# Fitting a minibinder to a Lactococcus transcriptional regulator

A phenylalanine on a loop, just beyond a short stretch of helix, is the landmark of the surface considered here. It belongs to the target, a helix-turn-helix transcriptional regulator from Lactococcus, whose sequence below may represent a single domain. All structures and binding effects that follow are inferred by computation, not observed in experiments.

Target sequence: MESFSERLIYLRNSHNLTPKEVREAMELSPATYSRYEKGLRVPNNEMILNFAMFYEVSPMYMLGFSHLQNGEDFLLDVLEEIESEDTPEGLKAKYALKEYRKKFAE

Starting minibinder, 87 residues: MPRRRRFSRRERDLLEDLLLLLAMFGIALEYADRVVDRQRRSRRGRRFTPKERRILRRFIPVYKNFSDQRDPGIRRRFRRFERRLNA

Predicted complex (target, then binder):
């Protein structure tokens, strides 16, 4: 099982890029980029998205959900089980699934 | 310095997708926490229902992905949890 820093190193190596090439493309200082690869800096959501877009991978992969199994299938299955309940989580799940289906049914 | 760059249409779509997925994950975690808390607080050692077991089993790979499985204490807690799901 991989950490975020291990996924970054894997992606960089698989694309045959140097740390300098990545940090320049991402407009990061050498110190900041090095801290991401060393696991000394936790990315915020924007940075997760930026790396996902740069490497053209799912944000779910960067978060560690979808490497071996589609993380969206996990979320859909679980929320579909929850949405039938008369609970706050059920109501939230119903609404979130409606937004998901609207966005991705087309 | 201006923001590093403006998001393109594709980049904005991906950000919205990420935010929706994170919200969906948060809902799933709230449910799992409530189910585990209810079972833990049960006076008679209440078993998980079949629905609760199905849902919690879906979380096992996710929890393993976010936890350090090299830690023996974490591995022991997971094995104990898995046995309770299969009981």
């Amino acid at each position: 099982m991989e950490s975020f820093s291990e996924r970054l190193i894997y992606l960089r190596n698989s694309h045959n890029l140097t740390p300098k090439e990545v940090r320049e493309a991402m407009e990061l200082s050498p110190a900041t980029y090095s801290r991401y690869e060393k696991g000394l800096r936790v990315p915020n959501n924007e940075m997760i998205l930026n790396f996902a877009m740069f490497y053209e991978v799912s944000p779910m992969y960067m978060l560690g959900f979808s490497h071996l199994q589609n993380g969206e299938d996990f979320l859909l299955d679980v929320l579909e089980e929850i949405e039938s309940e008369d609970t706050p989580e059920g109501l939230k799940a119903k609404y979130a699934l409606k937004e998901y289906r609207k966005k991705f049914a087309e | 310095m201006p923001r590093r760059r403006r998001f393109s249409r594709r980049e904005r779509d991906l950000l919205e997708d990420l935010l929706l997925l994170l919200a969906m994950f948060g809902i799933a975690l709230e449910y799992a926490d409530r189910v585990v808390d209810r079972q833990r607080r049960s006076r008679r050692g209440r078993r998980f229902t079949p629905k609760e077991r199905r849902i919690l089993r879906r979380f096992i790979p996710v929890y393993k992905n976010f936890s350090d499985q090299r830690d023996p204490g974490i591995r022991r807690r997971f094995r104990r949890f898995e046995r309770r799901l299969n009981a």

Each step applies one or more edits to the binder and compares the result with the best design so far. Only advantageous steps are carried forward.

## Step 1: E11H/F25Y

In binder helix 1, Glu11 becomes histidine and Phe25 becomes tyrosine. The starting design has no dependable placement on the target, so none of its residues has assignable contacts. The pair is predicted to be tolerated, without gain. Removing a charge and adding a hydroxyl leave the placement unresolved.

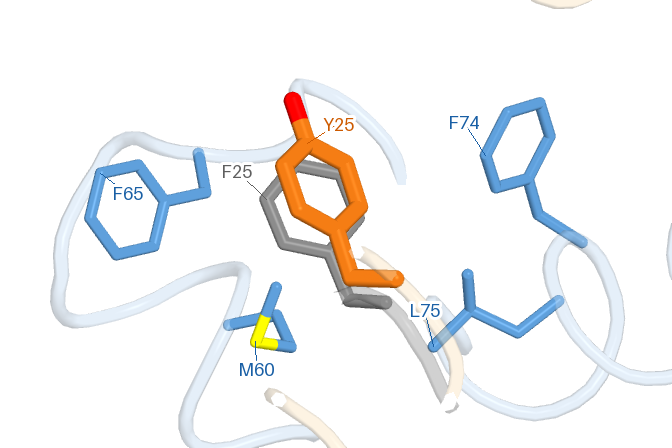
F25Y, with the old side chain in gray, the new one in orange, and target Met60, Phe65, Phe74 and Leu75 in blue. Throughout, dashed lines are the polar contacts of just the one model drawn; a bond that most other predictions lack is treated as absent in the text.

## Step 2: L14I/L21I

Two leucines in binder helix 1 become isoleucine, which keeps their size and hydrophobicity but branches closer to the backbone. The predicted effect is neutral. No reliable interface emerges, and both leucines stay.

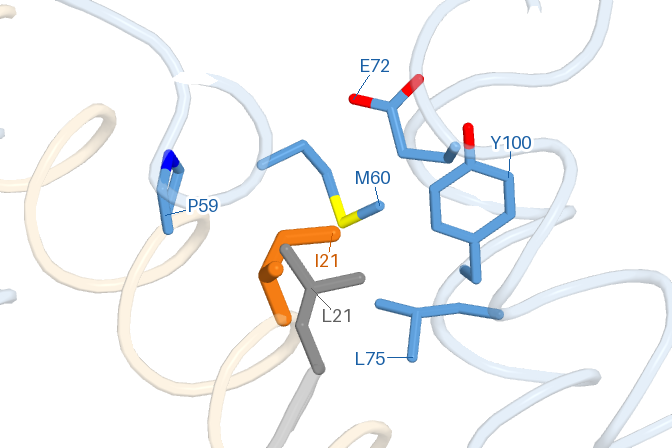
L21I with target Pro59, Met60, Leu75 and Tyr100.

## Step 3: L20F/R58K

Binder Leu20 in helix 1 becomes aromatic, while Arg58 in helix 2 trades its guanidinium group for an amine, remaining positive. These edits are predicted to make little difference. The binder's position is still uncertain, and neither edit is kept.

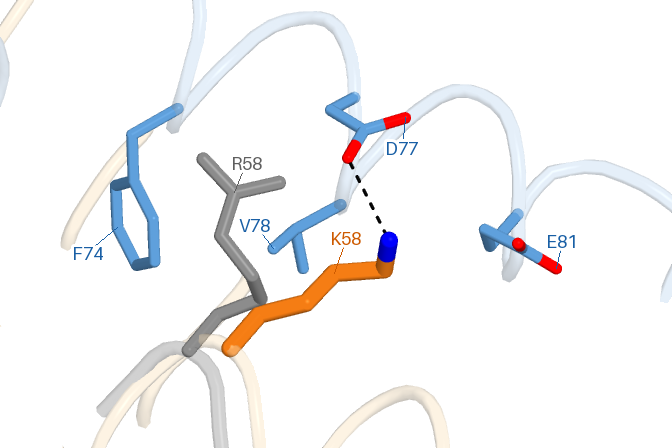
R58K with target Phe74, Asp77, Val78 and Glu81, the old binder overlaid on the new pose.

## Step 4: L18F/E30D/P61R

Binder helix 1 gains a ring at position 18 and a shorter acid at 30. In helix 2, arginine replaces Pro61, which cannot donate a backbone hydrogen bond. The combination is predicted to be merely tolerated. Although removing proline often helps a helix, no defined complex results here.

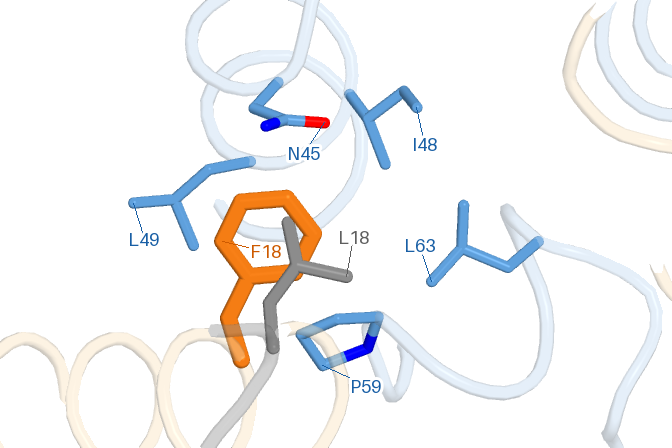
L18F with target Asn45, Ile48, Leu49, Pro59 and Leu63.

## Step 5: D17E

This edit lengthens Asp17 in binder helix 1 by one methylene, preserving its charge. Predicted binding is essentially unchanged. The extra reach alone does not establish a placement, and the starting design stands.

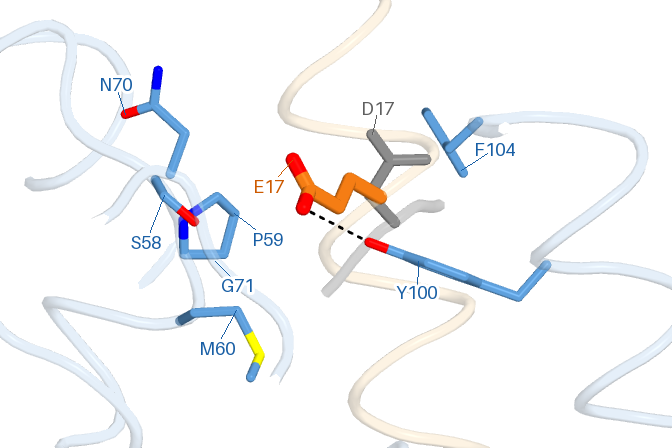
D17E with target Ser58, Pro59, Tyr100 and Phe104.

## Step 6: L21Y/K51E

Tyrosine replaces binder Leu21 in helix 1, and glutamate reverses the charge of Lys51 in helix 2. The pair is predicted to be damaging and is dropped. Added bulk or reversed charge could be responsible, but there are no trustworthy contacts to distinguish them.

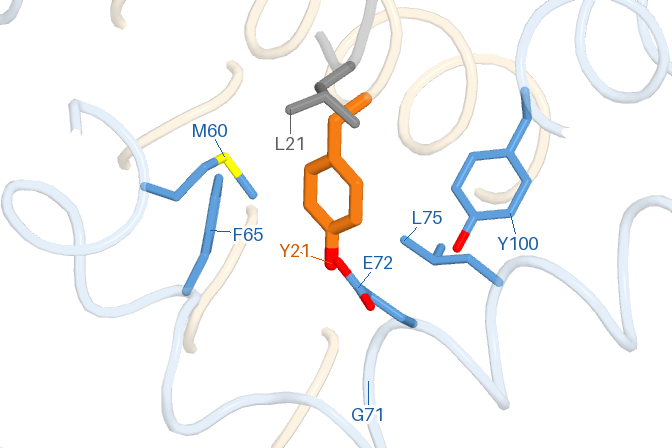
L21Y with target Met60, Phe65, Leu75 and Tyr100.

## Step 7: L14M/L21W

In binder helix 1, Leu14 becomes flexible methionine and Leu21 becomes bulky tryptophan. The prediction is that both together are tolerated, with no benefit. The binder still lacks a clear orientation, so the leucines remain.

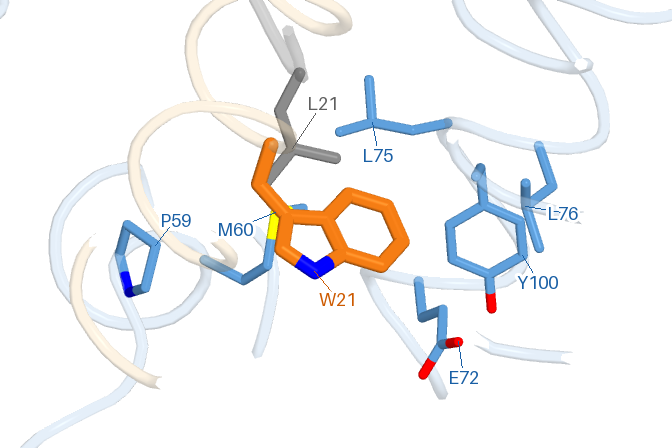
L21W with target Pro59, Met60, Leu75, Leu76 and Tyr100.

## Step 8: L18A/R34F/K64R

Binder Leu18 shrinks to alanine and Arg34 becomes an uncharged aromatic, both in helix 1, while Lys64 in helix 2 becomes arginine. No appreciable change in binding is predicted. The interface stays undefined, and the edits are set aside.

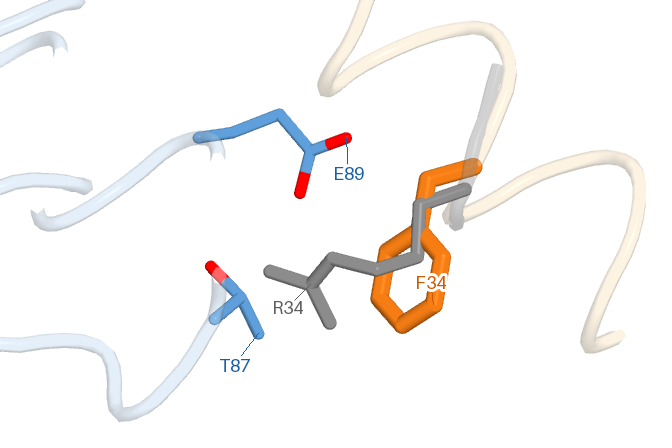
R34F with target Thr87 and Glu89, the old binder overlaid on the new pose.

## Step 9: F7Y/A28S/R34E

Along binder helix 1, Phe7 and Ala28 each acquire a hydroxyl, and Arg34 becomes acidic. This set is predicted to be damaging. Serine favors helices less than alanine does, but without a settled complex the cause remains open. The starting sequence is still the best design so far.

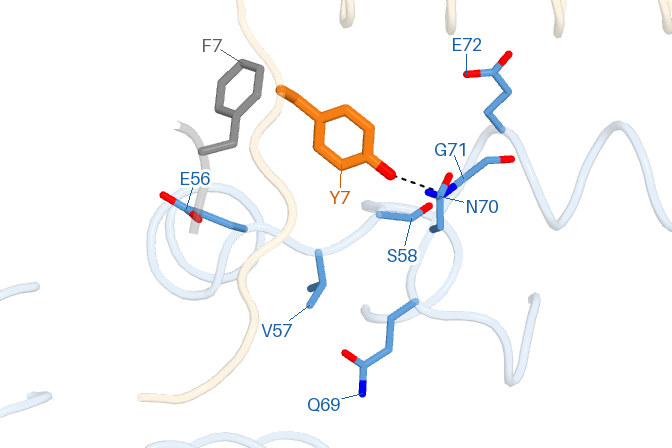
F7Y with target Glu56, Val57, Ser58 and Gln69, the old binder overlaid on the new pose.

## Step 10: L14M/E30D

Binder Leu14 becomes methionine and Glu30 shortens to aspartate, pairing two helix 1 edits previously tried with other partners. Together they are predicted to be advantageous, and both are carried forward.

The binder now has a placement clear enough to describe. Its Asp30 grazes target Glu89, while its Met14 has no consistent partner. These sparse contacts do not explain the gain, and since neither edit has been tried alone, the credit belongs to the pair.

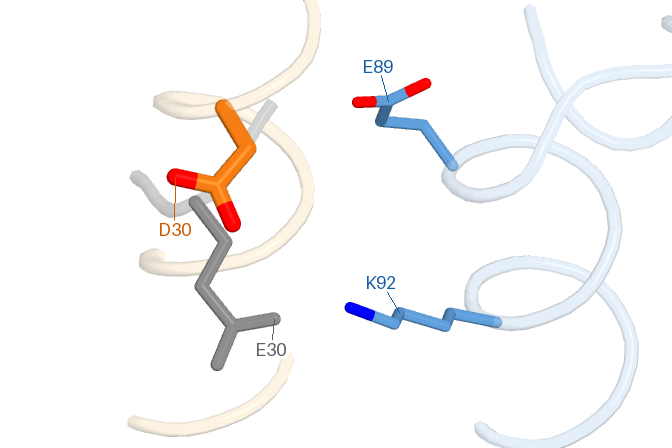
E30D with target Glu89 and Lys92.

## Step 11: E11Y/P61Q

Tyrosine replaces binder Glu11 in helix 1, and glutamine replaces Pro61 in helix 2. Neither old residue touches the target consistently. The step is predicted to be advantageous and gives a new best design so far.

The binder shifts, and its Tyr11 rests against target Leu49 and Met53. Binder Gln61 makes no persistent contact, but Leu15, Leu18 and Val62 now meet target Leu49, Asn45 and Phe65, respectively. In exchange, binder Leu21 leaves target Leu75, and binder Arg34 leaves target Thr87. A ring plausibly suits the leucine and methionine patch better than a carboxylate, and losing proline may steady helix 2. The two effects cannot be separated.

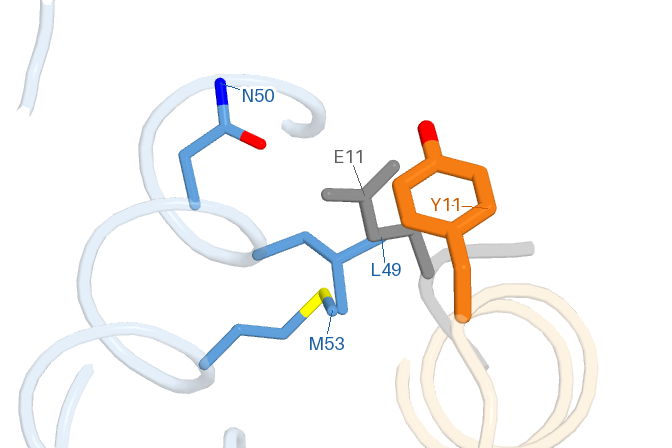
E11Y with target Leu49, Asn50 and Met53.

## Step 12: R9E/D68N

Binder Arg9, a helix 1 residue with no regular target partner, becomes glutamate. Asp68, in the loop after helix 2, only brushes target Val42 and becomes asparagine. Predicted to be advantageous, both edits are retained.

Binder Asn68 now packs against target Val42. Binder Phe7 reaches target Met53, binder Arg34 regains target Thr87, and the backbones of binder Ser67 and target Leu63 form a hydrogen bond. A neutral amide is easier to bury beside valine than an acid is, which may let the loop settle closer. The charge reversal at position 9 could also contribute indirectly.

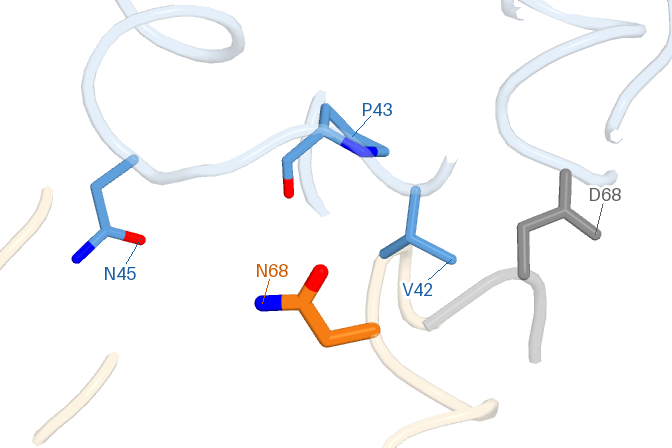
D68N with target Val42, Pro43 and Asn45, the old binder overlaid on the new pose.

## Step 13: R10I/Y31F/F66I

In helix 1, binder Arg10 lies against target Met53 and hydrogen bonds to its backbone, while binder Tyr31 contacts target Ile82, Glu85 and Glu89. The binder's loop residue Phe66 covers target Leu63 and Phe65. Putting isoleucine at 10 and 66 and phenylalanine at 31 is predicted to be severely damaging.

The complex loses its defined arrangement, and the edits are discarded. Removing hydrogen bonding groups and an aromatic ring may loosen several separate parts of the interface at once, though no single edit can be blamed.

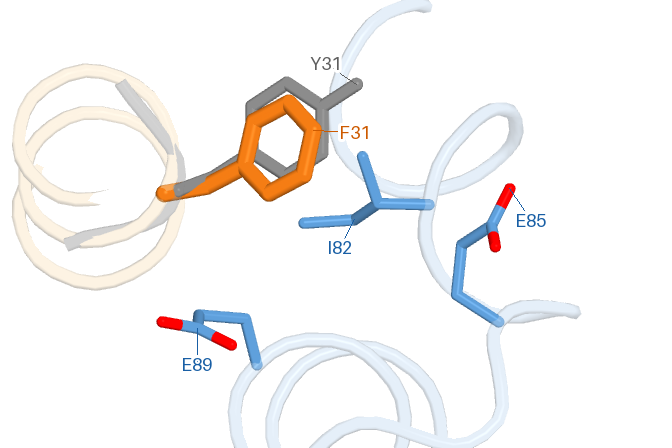
Y31F with target Ile82, Glu85 and Glu89.

## Step 14: Y11E/M14L

These edits restore two starting residues in helix 1. Binder Tyr11 currently touches target Leu49 and Met53, and binder Met14 has come to lie against target Ala52, Met53 and Pro59. The reversal is predicted to be very damaging and is rejected.

Binder Glu11 retains only target Met53, while binder Leu14 contacts target Leu49 and Pro59. Binder Phe7 and Arg10 lose their packing against target Met53, and binder Leu15 parts from target Leu49. A new hydrogen bond between binder Tyr31 and target Glu85 does not compensate. In this arrangement, tyrosine and methionine together appear to cover the nonpolar patch better.

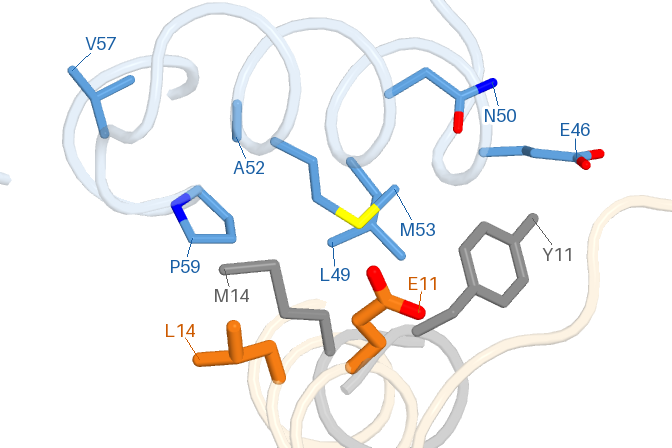
Y11E/M14L with target Leu49, Ala52, Met53 and Pro59.

## Step 15: R54A/N65Y

In helix 2, alanine replaces binder Arg54, which forms a salt bridge with target Glu81. Tyrosine replaces binder Asn65, which sits against target Gly64 and hydrogen bonds through its backbone to target Arg7. The predicted effect is damaging, so neither edit is kept.

Binder Ala54 has no lasting contact, and Tyr65 lies instead against target Glu2, Ser3 and Leu68. Binder Phe25, Ala28 and Lys51 gain packing with target Leu75, Val78 and Glu81, respectively. However, binder Leu22 and Arg34 lose target Leu63 and Thr87, and binder Lys51 loses its hydrogen bond to the backbone of target Glu81. The added packing probably fails to repay the lost polar interactions.

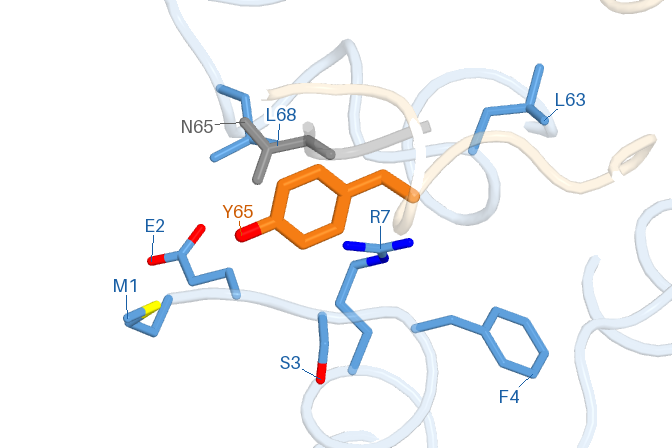
N65Y with target Glu2, Ser3, Arg7 and Leu68.

## Step 16: L21A

Binder Leu21, midway along helix 1, touches target Pro59, Met60, Leu63, Phe65 and Tyr100. Trimming it to alanine is predicted to be advantageous, and the edit is carried forward.

Binder Ala21 keeps only target Met60 and Phe65. Binder Asp17 gains packing with target Pro59 while losing target Phe104, and binder Ser67 reaches target Pro43. Because this edit stands alone, it shows that a residue can touch less and still improve the prediction. A small side chain that favors helices may let its neighbors seat more comfortably. Isoleucine, tyrosine and tryptophan bring no gain here in earlier steps, which fits, although each accompanies another edit in a binder of uncertain placement.

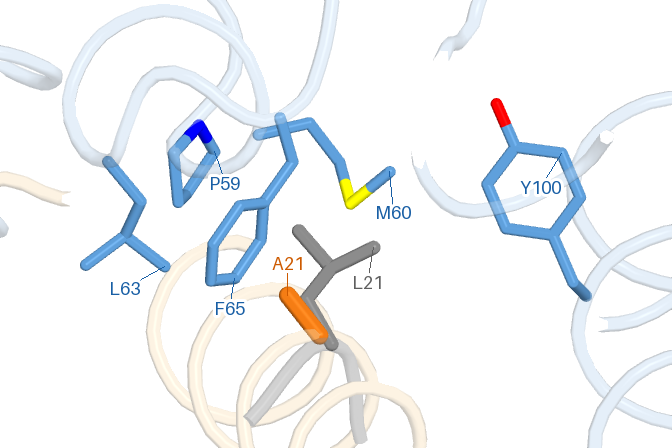
L21A with target Pro59, Met60, Leu63, Phe65 and Tyr100.

## Step 17: F25A/V62F

Binder Phe25 in helix 1, which contacts target Phe65, becomes alanine. Binder Val62 in helix 2, which contacts target Phe65, Phe74 and Leu75, becomes phenylalanine. Moving the ring between helices is predicted to be strongly damaging, and the best design so far stands.

Binder Ala25 still touches target Phe65, while binder Phe62 meets target Gly64, Phe65 and Phe74 but misses Leu75. Binder Ile27 loses target Leu79, and binder Asn65 loses target Arg7 and Gly64, despite gains for binder Tyr31 and Lys51 at target Glu85 and Glu81. Bulk on one helix apparently cannot substitute for bulk on the other.

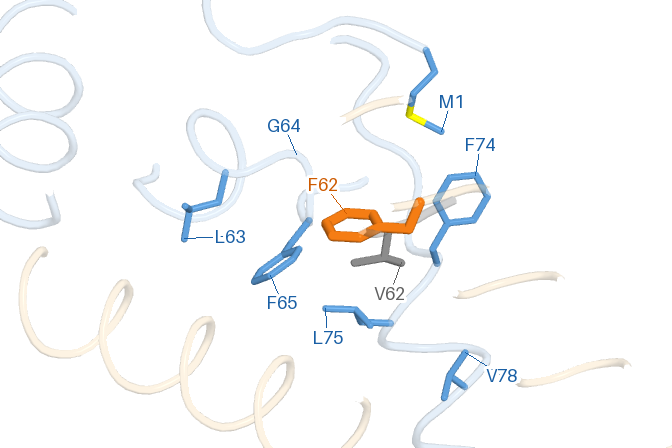
V62F with target Gly64, Phe65, Phe74 and Leu75.

## Step 18: Y31V/K51N

Valine replaces binder Tyr31 in helix 1, which lies across target Ile82, Glu85 and Glu89. Asparagine replaces binder Lys51 in helix 2, which packs and forms a salt bridge with target Glu85 and hydrogen bonds to target Ser84 and the Glu81 backbone. The pair is predicted to be highly damaging and is dropped.

No dependable placement survives. The shorter side chains probably cannot span this acidic region, and asparagine offers no complementary charge. Either loss could dominate.

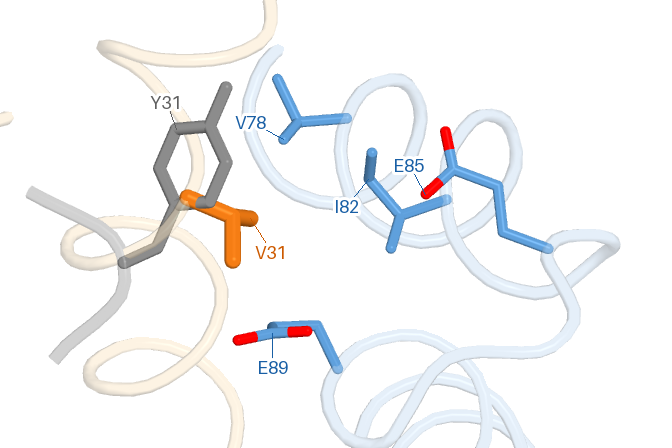
Y31V with target Val78, Ile82, Glu85 and Glu89.

## Step 19: L15I/D17E/L18F

All three edits lie in helix 1. Binder Leu15 touches target Leu49, binder Asp17 touches target Pro59 and forms a salt bridge with target Lys103, and binder Leu18 contacts target Asn45, Pro59 and Leu63. The combination is predicted to be advantageous and is kept.

Binder Ile15 only skims target Leu49, but binder Phe18 adds target Ile48 and Leu49 to its predecessor's contacts. Binder Glu17 exchanges the salt bridge for hydrogen bonds to target Ser58 and Tyr100, also packing against them and target Pro59 and Phe104. Binder Leu20, Tyr31 and Lys51 gain interactions with target Phe104, Glu85 and Glu81, respectively, while binder Tyr11, Asn65 and Ser67 lose those with target Leu49, Arg7 and Pro43.

The broader ring and longer acid may fill the surface better, though neither is isolated here. D17E alone is neutral in step 5, as is the set containing L18F in step 4, suggesting that any benefit depends on an already seated helix.

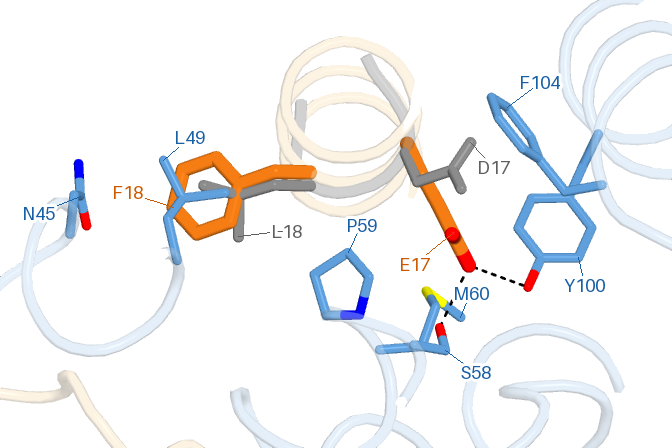
D17E/L18F with target Asn45, Leu49, Ser58, Pro59, Tyr100 and Phe104.

## The resulting design

The best design overall comes from step 19 and carries R9E/E11Y/L14M/L15I/D17E/L18F/L21A/E30D/P61Q/D68N. Its predicted binding is far better than that of the start, and its interface is modelled with confidence.

Final sequence: MPRRRRFSERYRDMIEEFLLALAMFGIALDYADRVVDRQRRSRRGRRFTPKERRILRRFIQVYKNFSNQRDPGIRRRFRRFERRLNA

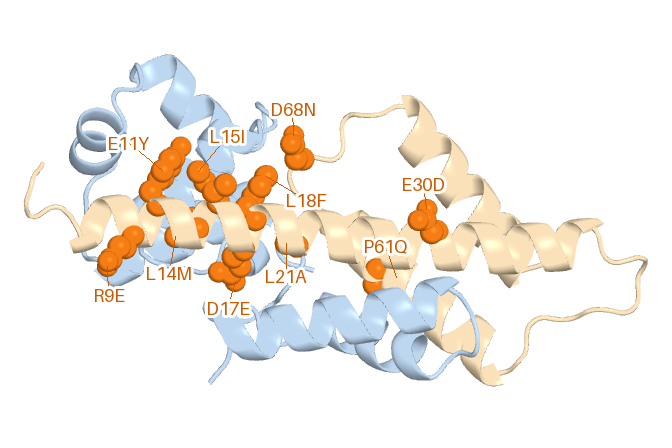
The final complex, with the target in pale blue, the binder in pale orange and side chains that differ from the start as orange spheres.

## What this target wants from a binder

The predictions favor a largely hydrophobic face on binder helix 1. Its Phe7, Tyr11, Met14 and Phe18 together cover target Ile48, Leu49, Met53 and Pro59 with rings and a flexible chain, while a long acid at binder position 17 reaches target Ser58 and Tyr100. Binder Leu20, Met24 and Ile27 extend the nonpolar face, though their individual roles are untested.

Around target Phe65, the favored binder pattern is small at 21, aromatic at 25 and 66, and compact at 62, with neutral amides at 65 and 68 nearby. The target's acidic Glu81, Glu85 and Glu89 are met by binder Tyr31 and positive side chains at 34, 51 and 54.

The predictions disfavor restoring glutamate at binder position 11 together with leucine at 14, moving the ring from 25 to 62, shortening the residues facing the acidic patch, and replacing Arg10, Tyr31 and Phe66 together. Most of these preferences rest on combined edits, and only the advantage of alanine over leucine at 21 is isolated.